Scientist: The target is a type II toxin-antitoxin system RelE/ParE family toxin from Sphingomonas.

Target sequence: MRAELSAAALRDLEAIERYWVPRDPDLYRDLTRALENTFEFLLDRPSAGSIVEKSSVRKWRIGRTPFLLFYRTKPDLLFVTRIRHQHQNWRRHN

Starting nanobody binder, numbered sequentially: QVQLQESGGGLVQAGGSLRLSCAASGNIDDFSWMGWYRQAPGKEREFVAAIIGTRVTSYADSVKGRFTISRDNAKNTVYLQMNSLKPEDTAVYYCASRFTPYWGQGTQVTVSS

Co-folded model of the target and the binder:
């Protein structure tokens, strides 16, 4: 099984880096390390994430960080749709 | 500090294939997120592909199904396999690490019709 980031998820990571590196570089470093470990875990257990209400999207907290990974599963593919801070209003944040 | 060196560019006929390489050296934490960008004359730089670890990838829509990014951790090298090349793929291709890239010389890819 492999994972793929959507264009939106890649932009989410770019925005997270741009915002947090100057403000809390240790938080961003923790996020990048936890993200790799999170993929290692989820690629072996793709159904571990909680289903987001009335959707096919699953969510998973990225290690001990405040960030959530949102993803769908397909045969042989874990497709990441978004990466968002758990306390952000997802619809208002660009 | 991460140091990146691109190679494998060249001239190829439309429909052909090329494999780009990006050799990386430096801090291993800087290698968890690697990618390729390209810039054609008179155009803005555009994202092509990225890899996190060895199994997490992202592709621009314009290259999906034709290009494959891969990684050999033993060689600290990231590859871009480019198949079914089109004249529109003609550009200088740049390797980058993480979302704070710096640009080297790049490697020229020219696709003739």
């Amino acid at each position: 099984m492999r994972a793929e980031l959507s264009a939106a998820a890649l932009r989410d990571l770019e925005a997270i880096e741009r915002y947090w590196v100057p403000r809390d570089p240790d938080l961003y470093r923790d996020l990048t390390r936890a993200l790799e470990n999170t993929f290692e875990f989820l690629l072996d257990r793709p159904s571990a994430g909680s289903i987001v209400e009335k959707s096919s999207v699953r969510k998973w907290r990225i290690g001990r960080t405040p960030f959530l990974l949102f993803y769908r599963t397909k045969p042989d593919l874990l497709f990441v749709t978004r990466i968002r801070h758990q306390h952000q209003n997802w619809r208002r944040h660009n | 500090q991460v140091q990146l060196q691109e190679s494998g560019g060249g001239l190829v006929q439309a429909g052909g294939s090329l494999r780009l390489s990006c050799a990386a050296s430096g801090n291993i934490d800087d290698f968890s997120w690697m990618g390729w960008y390209r810039q054609a004359p008179g155009k803005e730089r555009e994202f092509v592909a990225a890899i996190i670890g060895t199994r997490v990838t992202s592709y621009a829509d314009s290259v999906k199904g034709r290009f494959t990014i891969s990684r050999d951790n033993a060689k600290n090298t990231v590859y871009l396999q480019m198949n079914s090349l089109k004249p529109e793929d003609t550009a200088v291709y740049y390797c980058a690490s993480r979302f704070t890239p710096y640009w080297g010389q790049g490697t020229q890819v020219t696709v003739s019709s």

None of these binders has been made or tested; all structures and binding effects are predictions.

The binder's Thr100, in CDR3, has no steady target contact. Does threonine 100 to glutamine make it stickier?

Colleague: No, about equally sticky in the prediction. Gln100 only grazes target Arg29, and a new salt bridge from binder Arg98 to target Glu14 brings no evident gain. The starting design remains the running best.

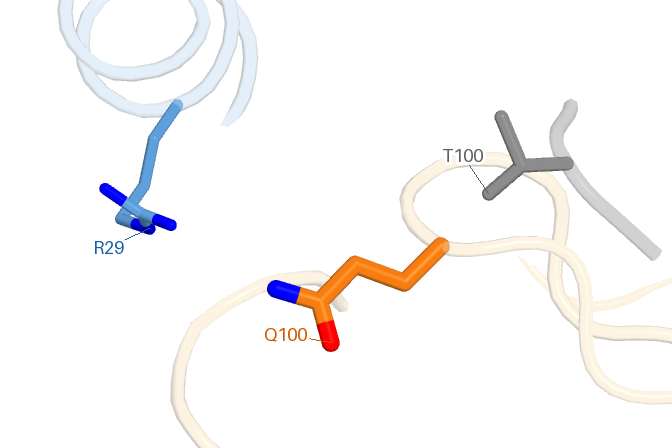
Threonine 100 to glutamine near target Arg29, with the old binder laid onto the new pose; the old side chain is gray, the new orange and target residues blue. These views use one predicted model apiece and draw its polar contacts as dashes; some don't hold up in repeat predictions, and the text doesn't count them.

Scientist: Asp29, in CDR1, brushes target Arg33. Might the aspartate 29 to phenylalanine variant be expected to bind more poorly?

Colleague: No; binding should be similar. Phe29 finds no steady partner, suggesting this position contributes little. Asp29 stays.

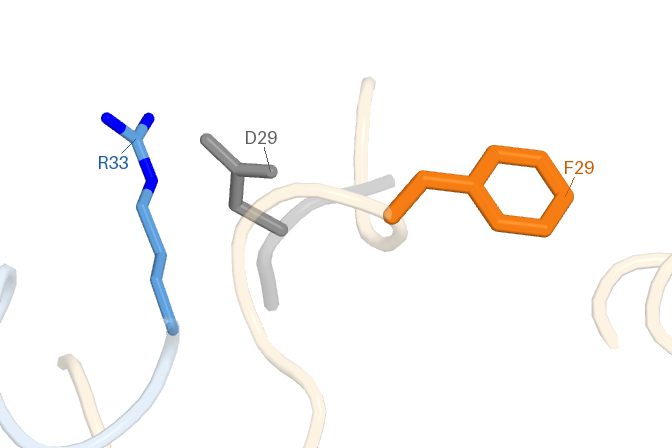
Aspartate 29 to phenylalanine, with target Arg33.

Scientist: Take aspartate 29 to isoleucine, serine 32 to asparagine, arginine 55 to tyrosine and serine 58 to arginine. Asp29 and Ser32 graze target Arg33 and Glu36. In CDR2, Arg55 and Ser58 hydrogen-bond to the target backbone at Ala3 and Leu5, and touch Leu43 and Leu5, respectively. Does this favour binding or disfavour it?

Colleague: The prediction disfavours it. Tyr55 lies against target Glu36, Phe39, Glu40 and Leu43, Arg58 meets Ala7, and binder Thr54 bonds to Glu36. But both original hydrogen bonds disappear, which may outweigh these gains. None is kept.

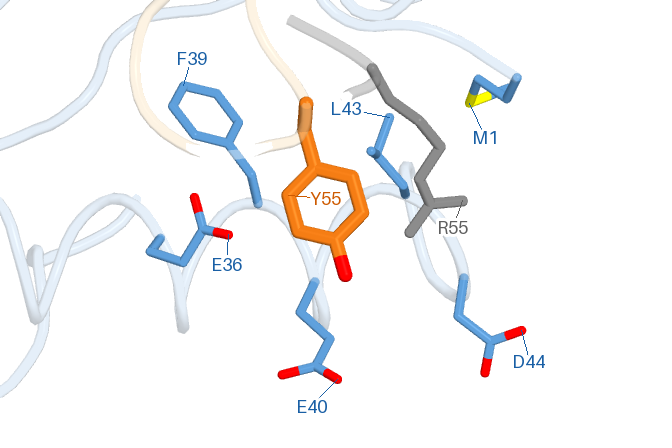
Arginine 55 to tyrosine, with target Glu36, Phe39, Glu40 and Leu43.

Scientist: Trp33 rests on target Leu10 and Leu13, and Ile52 on Leu5, while Asp29 and Thr100 touch little. What happens to affinity with aspartate 29 to threonine, tryptophan 33 to phenylalanine, isoleucine 52 to arginine and threonine 100 to proline?

Colleague: Predicted affinity holds steady, though the pose shifts. Phe33 covers all three target leucines, and Arg52 bonds to the Thr32 backbone and pairs with Glu36. The new arrangement seems merely equivalent, and the running best stands.

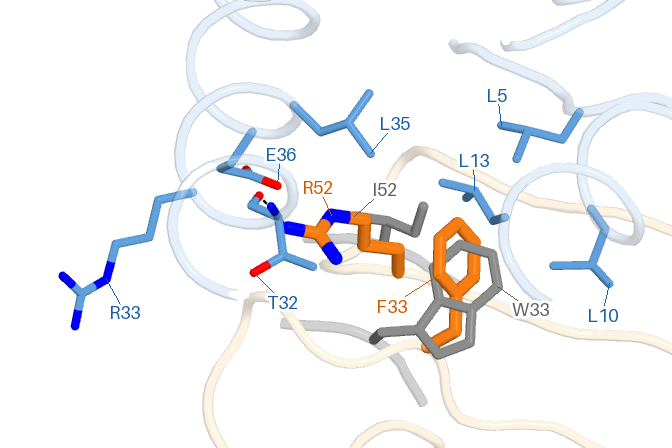
Isoleucine 52 to arginine and tryptophan 33 to phenylalanine, with target Leu5, Leu10, Leu13, Thr32 and Glu36.

Scientist: Imagine isoleucine 52 to phenylalanine, threonine 57 to phenylalanine, arginine 98 to leucine and threonine 100 to lysine. Ile52 touches target Leu5, Thr57 pairs backbones with Ala3 and Leu5, Arg98 leans on Tyr28, and Thr100 is free. How would affinity compare?

Colleague: Higher predicted affinity, making this the running best. Phe52 settles against target Leu35, Glu36 and Phe39, while Phe57 keeps the backbone bonds and adds contact with Arg2. Leu98 only skims Leu10, and Lys100 stays free. An aromatic ring plausibly suits that largely hydrophobic helix face, but no single mutation can take the credit.

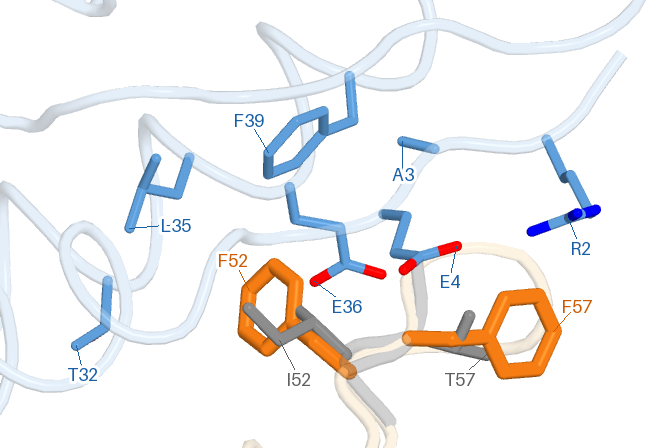
Threonine 57 and isoleucine 52 to phenylalanine, with target Arg2, Ala3, Leu35, Glu36 and Phe39.

Scientist: Arg55 and Phe57 bond to the target's Ala3 backbone, Val56 touches Ala3 and Phe39, and Phe99 spans Leu10, Leu13, Glu14 and Glu17. Is a variant with arginine 55 to lysine, valine 56 to isoleucine, phenylalanine 57 to isoleucine and phenylalanine 99 to glycine tighter or looser?

Colleague: Far looser, as modelled. Both bonds to target Ala3 vanish, and Gly99, lacking a side chain, hardly reaches Glu17. Weakening the strand pairing and helix contact together probably explains it.

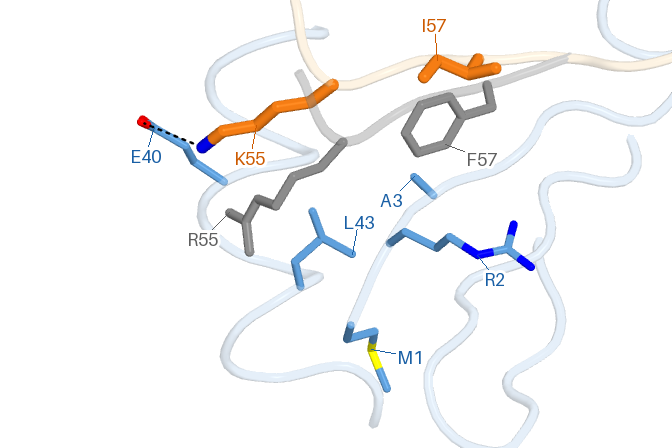
Phenylalanine 57 to isoleucine and arginine 55 to lysine, with target Arg2, Ala3 and Leu43.

Scientist: Back on the running best, Trp33 touches target Leu5 and Leu13, Ser58 bonds to Leu5, and Val56 and Phe99 sit as before. Do tryptophan 33 to alanine, valine 56 to lysine, serine 58 to lysine and phenylalanine 99 to leucine make it stickier?

Colleague: No, it is predicted to be much less sticky, with no reliable pose. Removing two aromatic rings and adding charges beside hydrophobic target residues could both hurt.

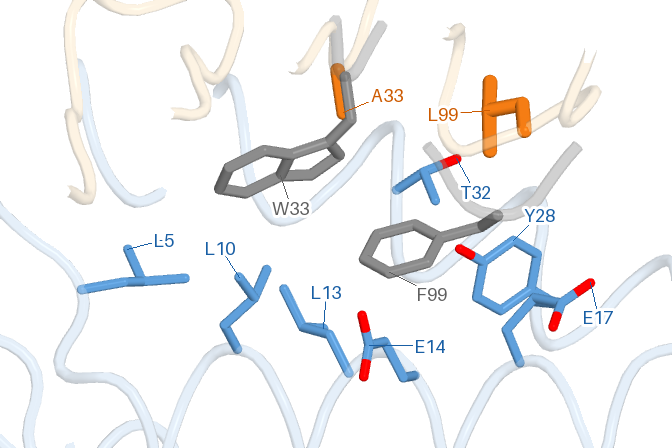
Phenylalanine 99 to leucine and tryptophan 33 to alanine, laid onto the earlier pose, with target Leu5, Leu10, Leu13 and Glu17.

Scientist: Binder residues 55 to 57 line the target strand, and Phe99 covers the Leu13 helix. Might arginine 55 to glycine, valine 56 to threonine, phenylalanine 57 to leucine and phenylalanine 99 to isoleucine be expected to bind more poorly?

Colleague: Yes, much poorer binding is expected, and no convincing complex emerges. Glycine may loosen CDR2 while isoleucine covers less of the helix, but the effects cannot be separated.

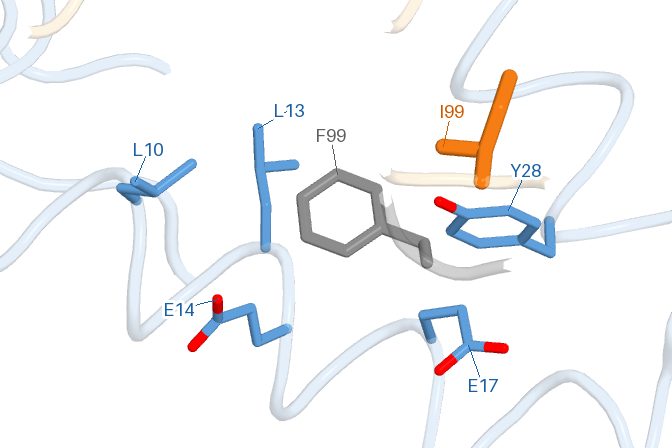
Phenylalanine 99 to isoleucine, laid onto the earlier pose, with target Leu10, Leu13, Glu14 and Glu17.

Scientist: Binder Ser32 now has no steady partner. Does serine 32 to lysine favour binding or disfavour it?

Colleague: Neither, the prediction suggests. Lys32 forms a salt bridge with target Glu36, but giving up water around the charges may cancel the benefit. Ser32 stays.

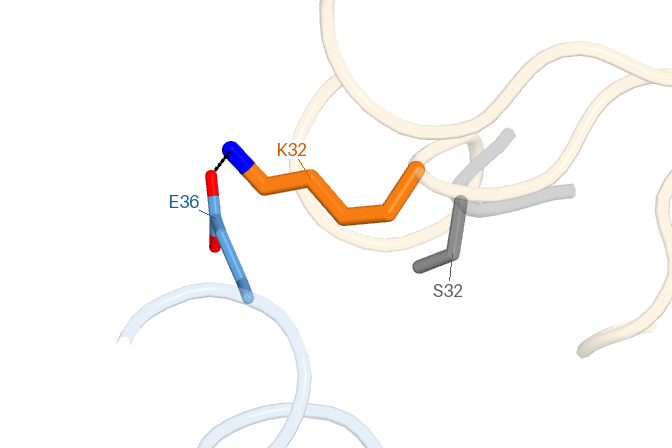
Serine 32 to lysine, with target Glu36.

Scientist: Phe52 and Val56 share target Phe39, Arg55 touches Leu43, and Phe99 covers Leu13. What happens to affinity with phenylalanine 52 to leucine, arginine 55 to methionine, valine 56 to aspartate and phenylalanine 99 to leucine?

Colleague: Predicted affinity falls sharply, leaving no dependable pose. A carboxylate beside target Ala3 and Phe39 is one suspect among several.

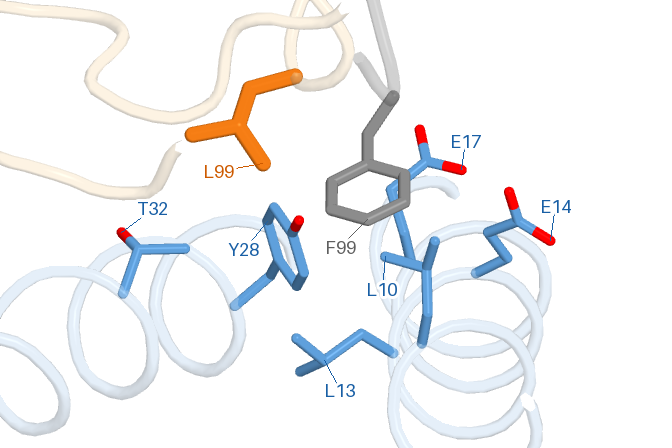
Phenylalanine 99 to leucine, laid onto the earlier pose, with target Leu10, Leu13, Glu14 and Glu17.

Scientist: Imagine only phenylalanine 52 to tryptophan, where the ring meets target Leu35, Glu36 and Phe39. How would affinity compare?

Colleague: Lower than the running best, in the model. Trp52 keeps target Leu35 and Glu36 but loses Phe39, and binder Trp33 loses Leu13. The larger ring probably fits less well and disturbs nearby packing.

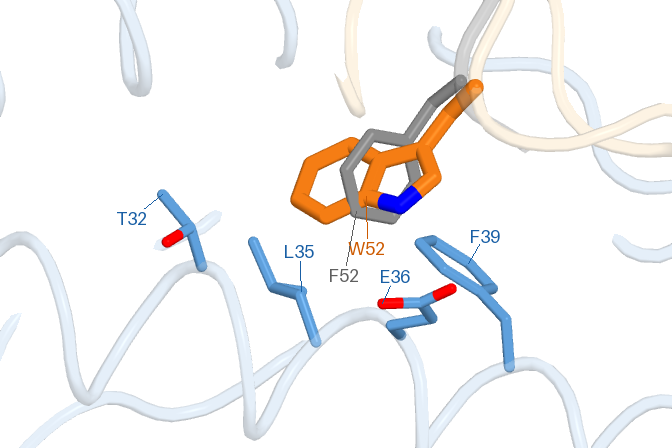
Phenylalanine 52 to tryptophan, with target Thr32, Leu35, Glu36 and Phe39.

Scientist: Arg55 and Ser58 bond to the target strand, Leu98 skims Leu10, and Phe99 covers the Leu13 helix. Is a variant with arginine 55 to proline, serine 58 to threonine, leucine 98 to tyrosine and phenylalanine 99 to proline tighter or looser?

Colleague: Much looser, by prediction. Pro55 and Thr58 retain the strand bonds, and Tyr98 reaches target Glu17. But Pro99 touches Tyr28 instead of that helix, binder Trp33 trades Leu5 and Leu13 for Leu10, and Phe52 loses Leu35. Disrupted hydrophobic packing seems the likelier cause.

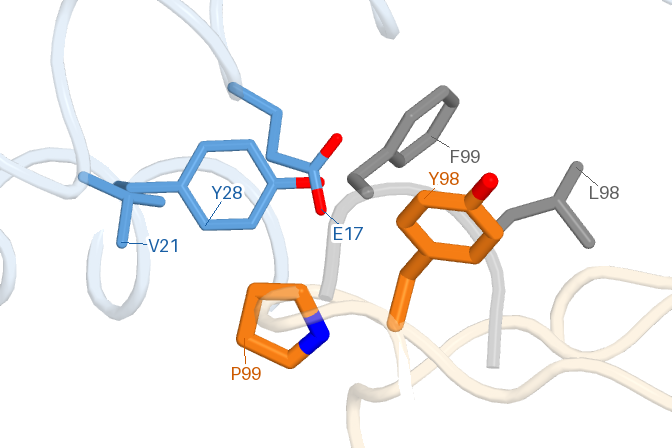
Phenylalanine 99 to proline and leucine 98 to tyrosine, with target Glu17, Val21 and Tyr28 and the old binder laid onto the new pose.

Scientist: Phe57 lies against target Arg2 and pairs backbones with Ala3 and Leu5. Does phenylalanine 57 to serine make the binder stickier?

Colleague: Yes, stickier in the prediction, and it becomes the running best. Ser57 gives up target Arg2 but keeps the backbone bonds. Binder Ser58 gains packing against Leu5, while Phe99 loses Leu10. The ring appears dispensable, and a small side chain may let the strands settle together.

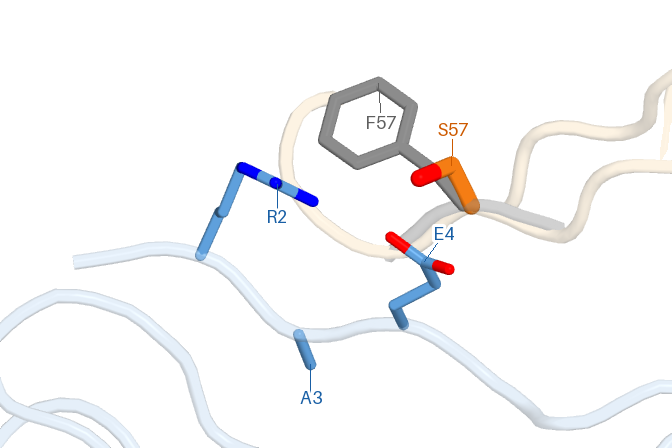
Phenylalanine 57 to serine, with target Arg2, Ala3 and Glu4.

Scientist: Binder Leu98 now has no steady contact. Might the leucine 98 to arginine variant be expected to bind more poorly?

Colleague: Yes, poorer binding is expected, despite Arg98 forming salt bridges with target Glu14 and Glu17. Binder Phe99 loses Leu13 and Glu14 and meets Tyr28 instead. The charge pairs probably fail to repay that displaced packing, so Leu98 stays.

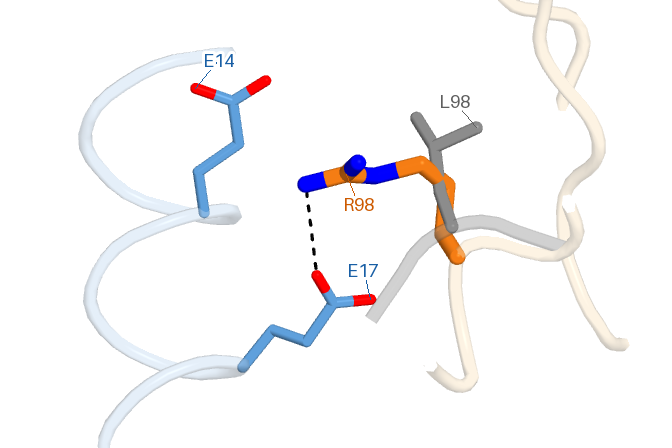
Leucine 98 to arginine, with target Glu14 and Glu17 and the old binder laid onto the new pose.

Scientist: Phe52 touches target Leu35, Glu36 and Phe39, Ser57 pairs with the strand, Phe99 covers Leu13, Glu14 and Glu17, and Pro101 is free. Do phenylalanine 52 to leucine, serine 57 to phenylalanine, phenylalanine 99 to leucine and proline 101 to tyrosine favour binding?

Colleague: They disfavour it in the model. Leu52 keeps the same partners, but Leu99 moves to target Tyr28, and Tyr101 merely brushes Val21. Phe57 also undoes the serine substitution, and binder Ser58 loses its Leu5 packing. The changes at 57 and 99 may both contribute.

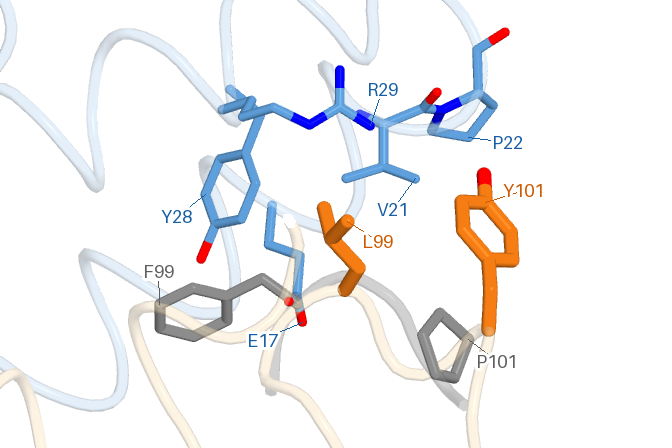
Phenylalanine 99 to leucine and proline 101 to tyrosine, with target Glu17, Val21 and Tyr28 and the old binder laid onto the new pose.

Scientist: Phe31 touches target Glu36, Ser57 and Ser58 bond to Leu5, and Phe99 covers Leu13. What happens to affinity with phenylalanine 31 to histidine, serine 57 to phenylalanine, serine 58 to aspartate and phenylalanine 99 to tyrosine?

Colleague: Computed affinity falls steeply, with no trustworthy pose. Asp58 would put a charge against target Leu5, and Tyr99 a hydroxyl near glutamates, but the cause remains uncertain.

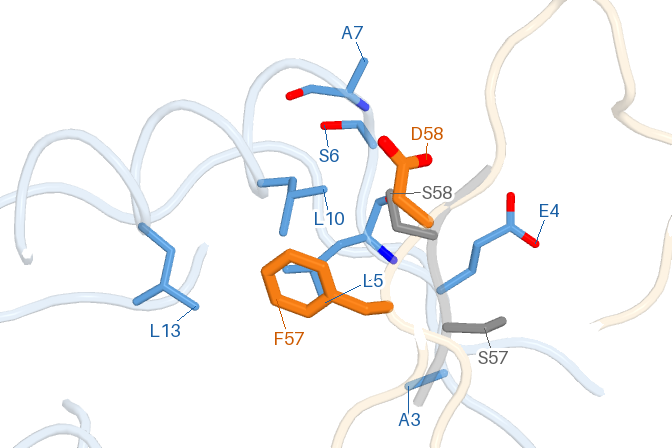
Serine 58 to aspartate and serine 57 to phenylalanine, laid onto the earlier pose, with target Ala3, Glu4, Leu5 and Leu10.

Scientist: From those same contacts, imagine phenylalanine 31 to isoleucine, serine 57 to phenylalanine, serine 58 to valine and phenylalanine 99 to leucine. How would affinity compare?

Colleague: Lower predicted affinity. Val58 touches target Leu5 and Leu10 but lacks serine's hydrogen bond. Ile31 loses Glu36, Leu99 meets Leu13 and Tyr28, and binder Lys64 loses its salt bridge to Glu4. These losses probably add up.

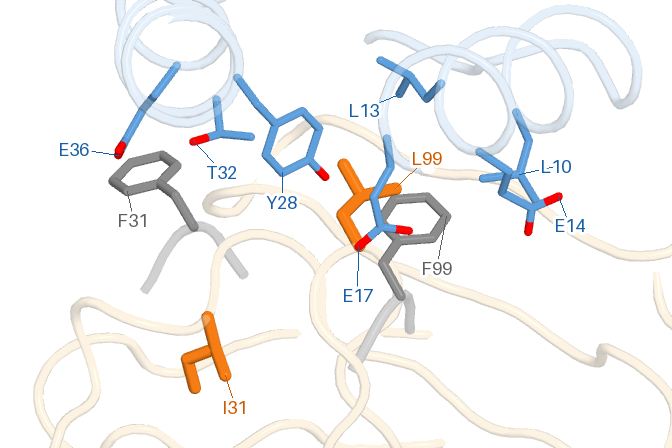
Phenylalanine 99 to leucine and phenylalanine 31 to isoleucine, with target Leu13, Glu17, Tyr28 and Glu36.

Scientist: Ser58 nestles against target Leu5 and bonds to its backbone. Is the serine 58 to proline variant tighter or looser?

Colleague: Far looser, as predicted, with no credible pose from this mutation alone. Proline has no hydroxyl and constrains the backbone, so it probably breaks that bond and distorts the adjacent strand pairing.

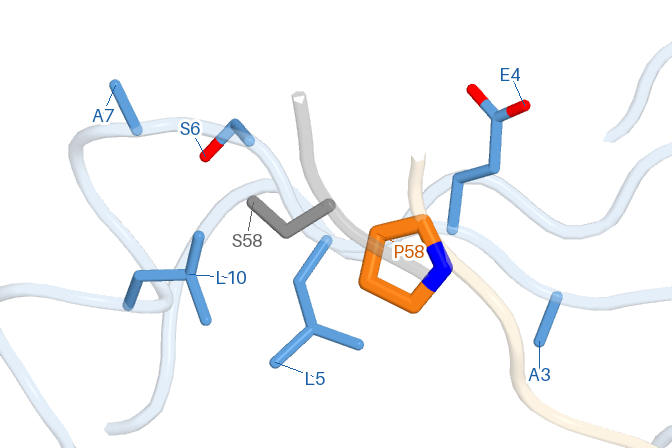
Serine 58 to proline, with target Ala3, Glu4, Leu5, Ser6 and Ala7.

Scientist: Phe52 meets target Leu35, Glu36 and Phe39, both serines bond to Leu5, and Phe99 covers Leu13. Do phenylalanine 52 to glutamate, serine 57 to asparagine, serine 58 to arginine and phenylalanine 99 to isoleucine make the binder stickier?

Colleague: No, far less sticky in the prediction, and no pose is convincing. Glu52 could repel target Glu36, while the other mutations may disturb strand and helix contacts.

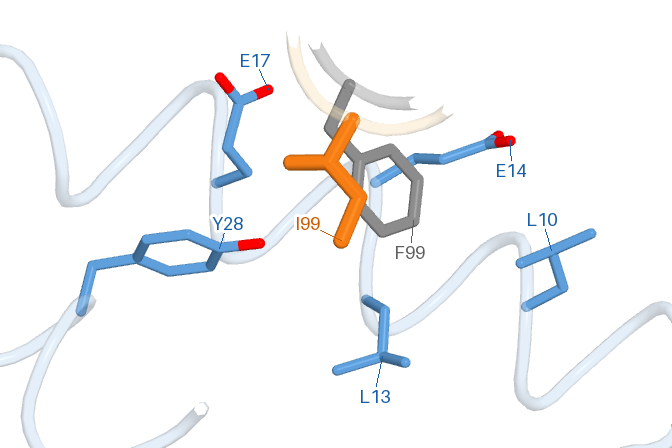
Phenylalanine 99 to isoleucine, with target Leu10, Leu13, Glu14 and Glu17.

Scientist: Which design is best overall?

Colleague: The one carrying isoleucine 52 to phenylalanine, threonine 57 to serine, arginine 98 to leucine and threonine 100 to lysine. It is predicted to bind far better than the start, with moderate confidence in the interface.

Final sequence: QVQLQESGGGLVQAGGSLRLSCAASGNIDDFSWMGWYRQAPGKEREFVAAIFGTRVSSYADSVKGRFTISRDNAKNTVYLQMNSLKPEDTAVYYCASLFKPYWGQGTQVTVSS

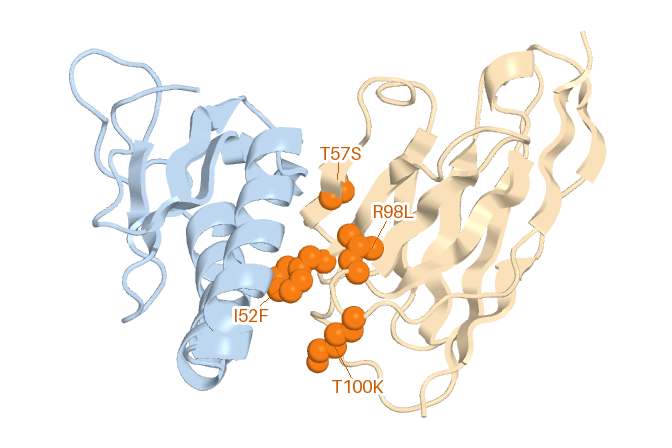
The whole final complex, target pale blue and binder pale orange, with side chains that differ from the start as orange spheres.

Scientist: What does this target want from a binder?

Colleague: The predictions favour CDR2 paired with the target strand at Ala3 and Leu5, through the backbones of Arg55 and Ser57 and a hydrogen bond from Ser58. Serine does better than phenylalanine at 57, and framework Lys64 pairs with target Glu4.

Around that, they favour hydrophobic packing: binder Phe52 and Val56 by target Phe39, Trp33 and Phe47 on the leucine patch around Leu10, and Phe99 on Leu13, Glu14 and Glu17. Every variant replacing Phe99 does worse, though always alongside other mutations.

They argue against proline at 58, tryptophan at 52 and arginine at 98, and less certainly against charges at 56 and 58. Positions 29, 32 and 100 appear tolerant, and extra salt bridges bring no predicted gain in these variants.